Designing a minibinder against an MPN domain-containing protein

The target is an MPN domain-containing protein from Gammaproteobacteria.

Target sequence: MIIEIAENPGVYRVLSETVSADEILEAAREIMDSRFAKGACFNNPDVGRHYFKHKLGDKPHEVFAVVFLDSQHRMVAYEELFRGSLTAAQVHVREIAKRALFHNAAALILAHNHPSGCCTPSESDISTTMKIRDAMEMFSVKVIDHFVVGKVCYSMTENCDI

Starting binder sequence: SQAEARRLIDRWLRLFGRVDPIEAKIEKVLAKIAAIRRRTAPGDPGAEREIAKLRREEQKLVNQAQPIMDEQWDVIDQYKALKARERAAQ

Co-folded model of the target and the binder:
Amino acid sequence: MIIEIAENPGVYRVLSETVSADEILEAAREIMDSRFAKGACFNNPDVGRHYFKHKLGDKPHEVFAVVFLDSQHRMVAYEELFRGSLTAAQVHVREIAKRALFHNAAALILAHNHPSGCCTPSESDISTTMKIRDAMEMFSVKVIDHFVVGKVCYSMTENCDI
Amino acid sequence: SQAEARRLIDRWLRLFGRVDPIEAKIEKVLAKIAAIRRRTAPGDPGAEREIAKLRREEQKLVNQAQPIMDEQWDVIDQYKALKARERAAQ
């Protein structure tokens, strides 16, 4: 079991003689969530890559997630979206628009995982991302990137896909 | 103009009111399919027939939503064209 020491924030104690890999991954995810709640910025692709690798990297099924950012690129919210229909890409555009307006977001970072480990975006993934960006532009909400999380974490922005 | 852009944004927003109820129905159909799969053995012929009926209902709802979603894409395209014309006029 891994806990944060109340007297020394940012310092953690291991209370058991051993920890499982799942315990380590969960603690890392909680540490990352805490740091972003304290105003850390998504100011380069490596920050987003590291964040989403830990949030989605070990999911056994496909999850689509969004980080909603304020005007200074600090996280306002993290949400995993329900995959409601066989036209999930179009559902994602509408749902993302609704959540961005709800959070009064200035920017978004998108991510989804491929349980296979393949990090290559499909043509549908790229097309959907462009549609989300085009819809959000009407509200001055910038789509910063879309990460595909597999064995590694692929950035569509770095690879000029968007 | 700013008035034209606002009309396009307002139209896009109003189309949510038409699509959202259809999507809610699709979500209910998918939930029914998931419930059947949880309570039956894989390959159960009765369950598969029921799921096939629900898949057809899903497709009918998707077909109803598609023209509305196509209209939303057309609004986005019109918005992009409007902004391009305004930039060229400056």

All structures and binding effects described here are computational predictions, with no experimental measurements behind them.

1. What does M69L+W73F, in the binder's second helix, do to the starting design? Result: predicted binding is stronger, and this variant becomes the incumbent. Met69 lay against target Gln90, and Leu69 keeps that contact while also reaching Leu86. Phe73 retains the tryptophan's contacts with target Val93 and Lys131 and adds Gln90. A branched aliphatic group and a smaller ring may fit this partly nonpolar surface more closely, though neither swap can be credited alone. Both are carried forward.

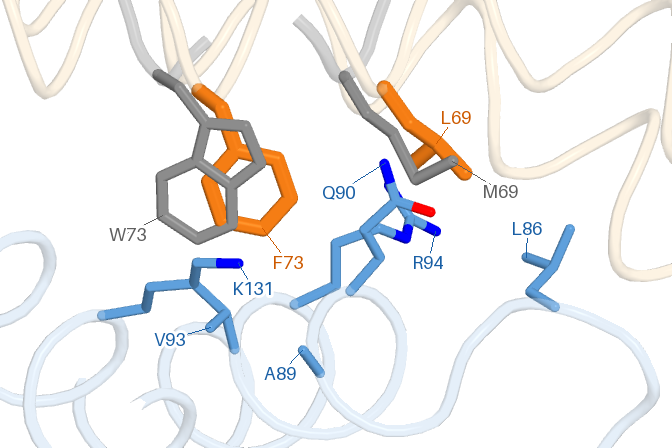
M69L+W73F near target Leu86, Gln90, Val93 and Lys131, with old side chains in gray, new ones in orange and target residues in blue. In every panel, a dashed line is a polar contact in that particular model; the text goes by what most predictions agree on, which may be fewer bonds.

2. How does I26R+Y79F, one swap in each helix, compare with the incumbent? Result: the modelled interaction gets weaker, so the pair is dropped. Binder Ile26 rests against target Leu86, and binder Tyr79 against Met138. The variant cannot be placed reliably on the target, leaving its contacts unknown. Arginine brings charge to a hydrophobic contact and phenylalanine lacks the tyrosine's hydroxyl, so either could be responsible.

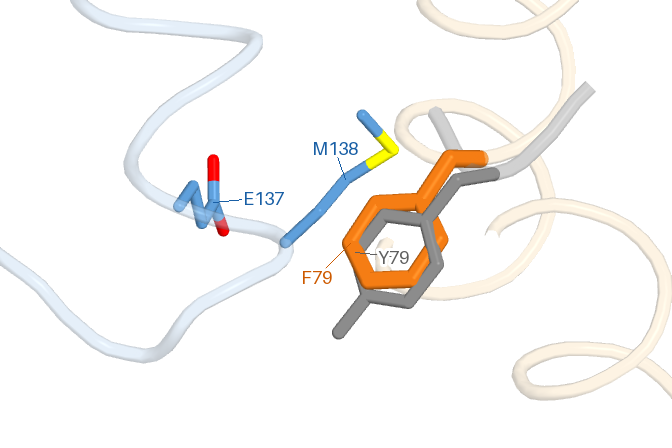
Y79F beside target Glu137 and Met138.

3. What happens when D70E lengthens an acidic side chain in the second helix? Result: the swap is predicted to impair binding, and Asp70 stays. Aspartate and glutamate both merely graze target Gln90. The charge is the same and the extra methylene finds no new partner, so the contacts do not explain the loss.

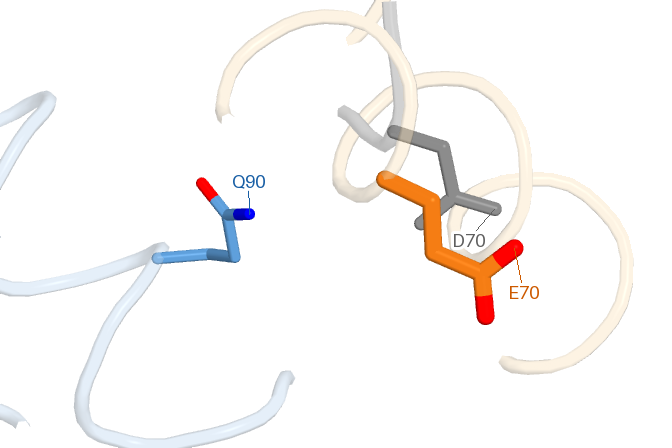
D70E next to target Gln90.

4. Does L13Y+Q72N help or hurt? Result: predicted binding is weaker, and neither swap is kept. In the incumbent, Leu13 of the first helix sits against target Phe139, while Gln72 of the second just brushes Arg94. The variant's placement is uncertain. A bulkier, more polar tyrosine might crowd the contact with Phe139, but the shorter amide at position 72 could also matter.

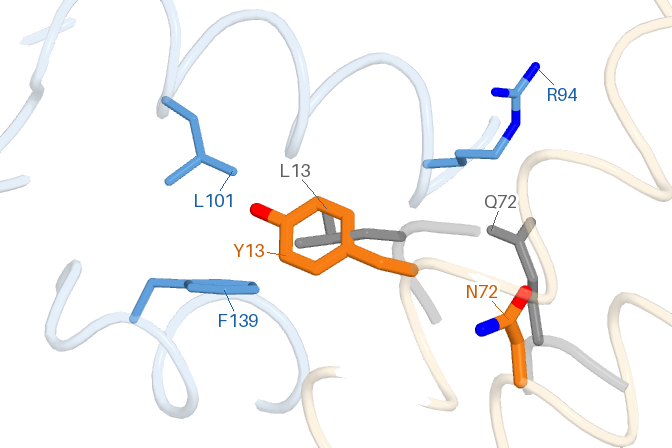
L13Y+Q72N with target Arg94, Leu101 and Phe139.

5. What follows when D20F+D70N replaces an aspartate in each helix? Result: the modelled interaction gets much weaker, and the incumbent stands. Binder Asp20 forms salt bridges with target Arg94 and Lys98, whereas Asp70 has only its faint contact with Gln90. No dependable arrangement emerges for the variant. Phenylalanine cannot form salt bridges, which makes position 20 the likelier cause, although this step does not isolate it.

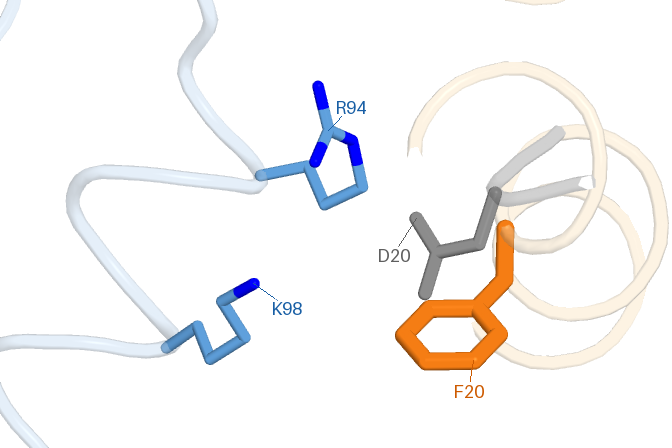
D20F near target Arg94 and Lys98.

6. How does the design respond to E58K+D70Y, both in the second helix? Result: predicted binding is far weaker, and the pair is discarded. Binder Glu58 lies against Ser85, in a target loop, and hydrogen bonds to it. Lysine reverses the charge and cannot accept a hydrogen bond through its side chain, while tyrosine puts a large ring near target Gln90. Either might be disruptive, and the modelled complex is too uncertain to show which.

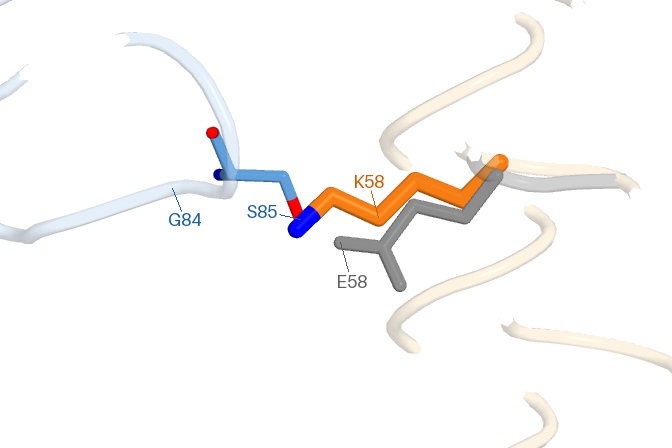
E58K near target Gly84 and Ser85, with the variant superimposed on the earlier design's pose.

7. What is the effect of E23D+Y79F? Result: the pair is predicted to impair binding and is set aside. Glu23, in the binder's first helix, makes a salt bridge with target Arg94. Aspartate keeps the charge but may be too short to reach. However, the variant has no trustworthy placement, and Tyr79 beside target Met138 changes too, so the need for length at position 23 remains a guess.

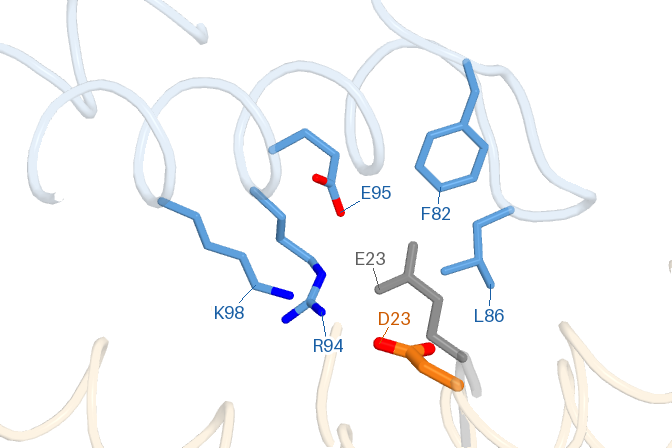
E23D among target Phe82, Leu86, Arg94, Glu95 and Lys98, with the variant overlaid on the earlier design's pose.

8. Where does E58P+Y79F leave the design? Result: the modelled interaction is much weaker, so the incumbent is unchanged. Proline cannot reproduce the hydrogen bond from binder Glu58 to target Ser85, and it tends to distort helices because it lacks a backbone NH. The new contacts cannot be determined. The drop is larger than in the other pairs containing Y79F, which suggests that the proline adds a cost of its own.

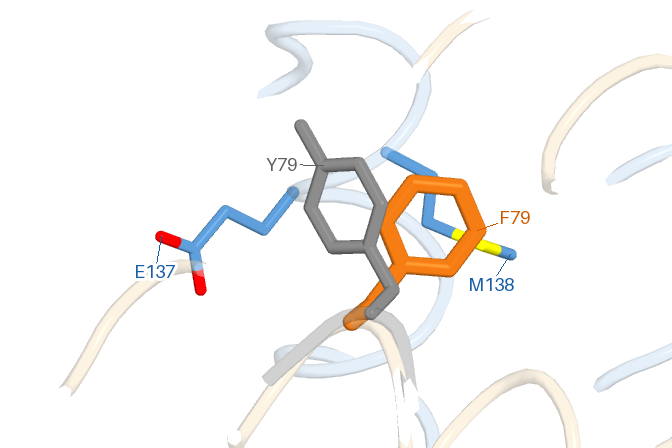
Y79F by target Glu137 and Met138, with the variant placed on the earlier design's pose.

9. What about F16Q+E27D, both in the first helix? Result: predicted binding weakens, and both swaps are dropped. Binder Phe16 leans on target Arg94 and Lys98, whose long side chains offer nonpolar surface below their charged tips. Binder Glu27 has no consistent partner on the target. Glutamine may give up the ring's contacts without replacing them, and aspartate is less favorable in helices than glutamate, but without a reliable structure both explanations are tentative.

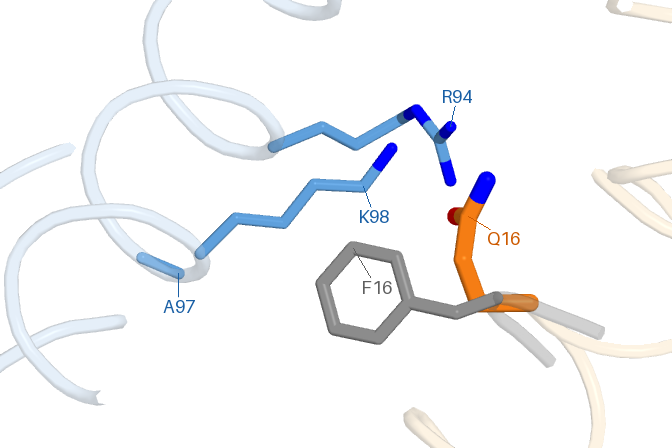
F16Q near target Arg94, Ala97 and Lys98, with the variant superimposed on the earlier design's pose.

10. How does the binder fare when W12F+Y79V shrinks an aromatic residue in each helix? Result: the modelled interaction gets weaker, and the pair is not adopted. Binder Trp12 nestles against target Ala97, Met138 and Phe139, and Tyr79 also touches Met138. Both swaps therefore remove bulk around one hydrophobic patch. The variant does not settle into a credible position, and this step cannot separate their effects.

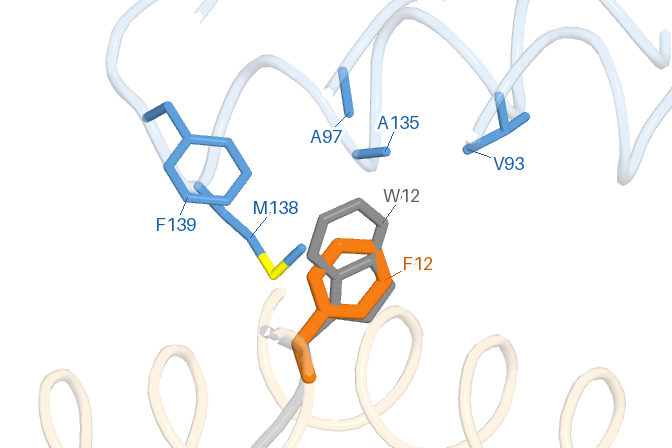
W12F among target Val93, Ala97, Ala135, Met138 and Phe139, with the variant overlaid on the earlier design's pose.

11. What does Y79F do alone? Result: it is predicted to impair binding, so Tyr79 stays. Phenylalanine keeps a ring that could lie against target Met138, yet the complex becomes uncertain. The hydroxyl appears to matter, although the incumbent's contacts show no hydrogen bond to the target that would explain why. This swap could account for the losses in steps 2 and 7, so those say little about I26R or E23D.

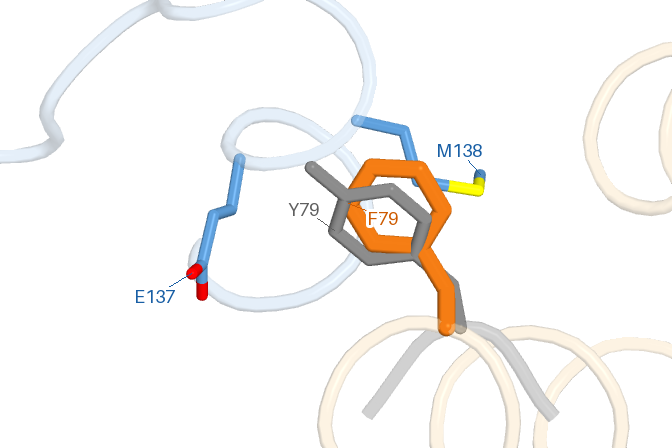
Y79F alongside target Glu137 and Met138.

12. What comes of E58L+V62I, about a turn apart on the second helix? Result: predicted binding is far weaker, and neither swap survives. Binder Val62 fits against target Ser85 and Leu86, close to the hydrogen bond from Glu58 to Ser85. Leucine cannot make that bond and isoleucine may crowd the loop, though the variant's geometry is unresolved. Lysine, proline and leucine at position 58 all accompany large losses, which points to Glu58 as important, even though each comes with a second swap.

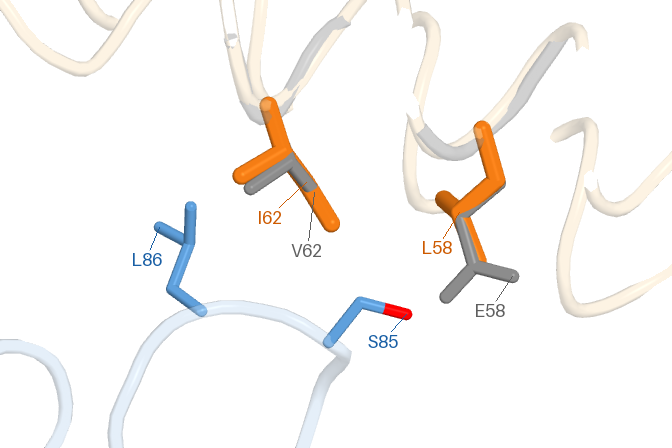
E58L+V62I at target Ser85 and Leu86, with the variant placed on the earlier design's pose.

13. And W12F by itself? Result: the modelled interaction gets much stronger, making this variant the incumbent. Phe12 touches the same target residues as the tryptophan: Ala97, Met138 and Phe139. Elsewhere, binder Ile76 gains a contact with target Lys131. The smaller, wholly nonpolar ring may let the helices seat more snugly, although the contacts barely hint at so large a gain. The loss in step 10 now looks attributable to Y79V.

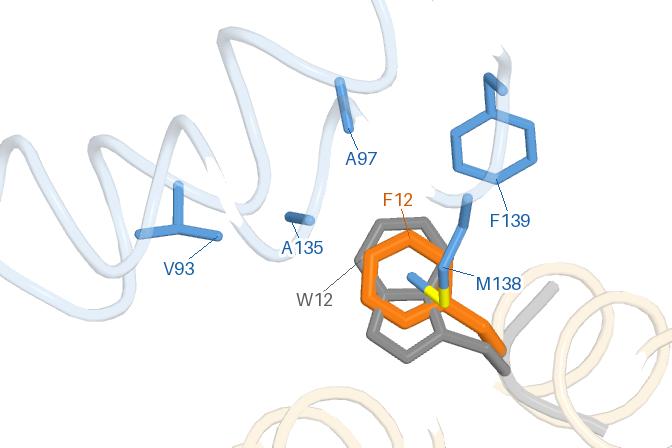
W12F with target Val93, Ala97, Ala135, Met138 and Phe139.

14. What does R14E+F16N do in the first helix? Result: the pair is predicted to improve binding, and both swaps join the incumbent. Where Phe16 lay against target Arg94 and Lys98, Asn16 makes hydrogen bonds to Arg94, one involving backbone. Binder position 14 has no lasting target contact before or after. Binder Ala65 now meets target Leu86, while binder Glu23 comes near the like-charged target Glu95, a possible cost. Asparagine may offer a hydrogen-bonding geometry that the longer glutamine of step 9 misses, but the accompanying swaps and the residue at position 12 differ, and R14E may contribute.

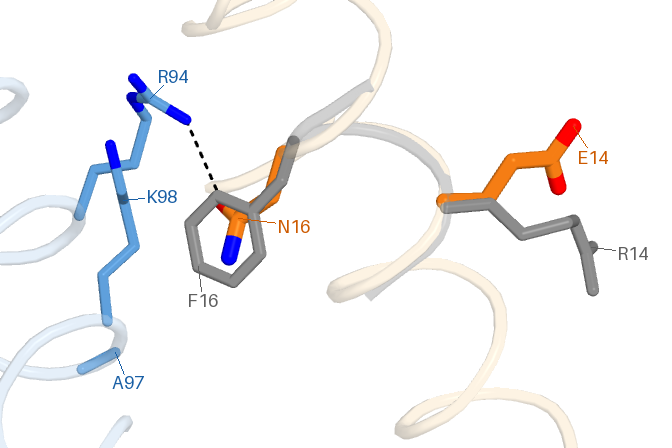
R14E+F16N with target Arg94, Ala97 and Lys98.

15. How does Y79V alone compare with this incumbent? Result: predicted binding is weaker, and the tyrosine is retained. Binder Tyr79 lies against target Glu137 and Met138. With valine, the binder adopts a different pose, in which position 79 meets target Ala21, Ile24 and Leu25. Together with step 11, this suggests that the full tyrosine, ring and hydroxyl, helps hold the binder at its site.

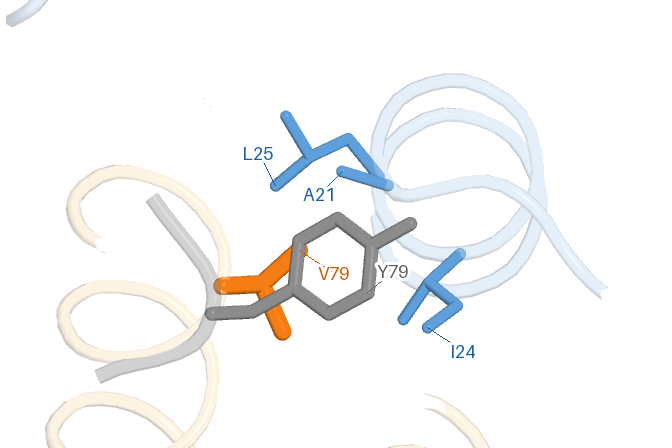
Y79V near target Ala21, Ile24 and Leu25, with the old binder superimposed on the new pose.

The best design overall comes from step 14 and carries W12F+R14E+F16N+M69L+W73F. Its predicted binding is much stronger than that of the starting design, and its interface is modelled with confidence.

Final binder sequence: SQAEARRLIDRFLELNGRVDPIEAKIEKVLAKIAAIRRRTAPGDPGAEREIAKLRREEQKLVNQAQPILDEQFDVIDQYKALKARERAAQ

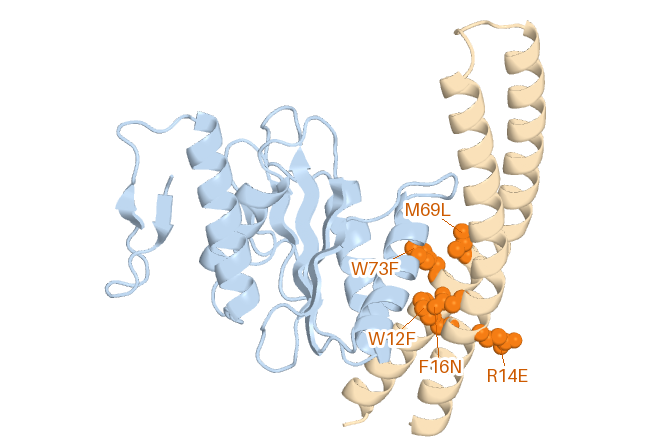
The whole final complex, with the target in pale blue, the binder in pale orange and side chains that differ from the start as orange spheres.

For this target, the predictions favor well-fitted hydrophobic side chains in two regions. Around target Met138 and Phe139, the binder presents Ile9, Phe12, Leu13 and Tyr79. Single swaps give the clearest evidence here: phenylalanine is preferred to tryptophan at position 12, and tyrosine to phenylalanine or valine at 79. Across target Leu86, Gln90 and Val93, the Leu69 and Phe73 pair is favored, with binder Ile26, Val62 and Ala65 also covering Leu86.

The modelled interface also calls for matching polar groups. Binder Asp20 and Glu23 supply acids for target Arg94, with Asp20 also reaching Lys98, and Asn16, introduced with Glu14, adds hydrogen bonds to Arg94. Binder Glu58 hydrogen bonds to target Ser85, and Gln66 and Asp70 to Gln90. Binder Asp77 and Lys80 form salt bridges with target Lys131 and Asp134, respectively, though neither position is varied.

The predictions argue against trimming Tyr79 or lengthening Asp70 and, on the evidence of paired swaps only, against replacing Asp20 or Glu58 or putting tyrosine at position 13.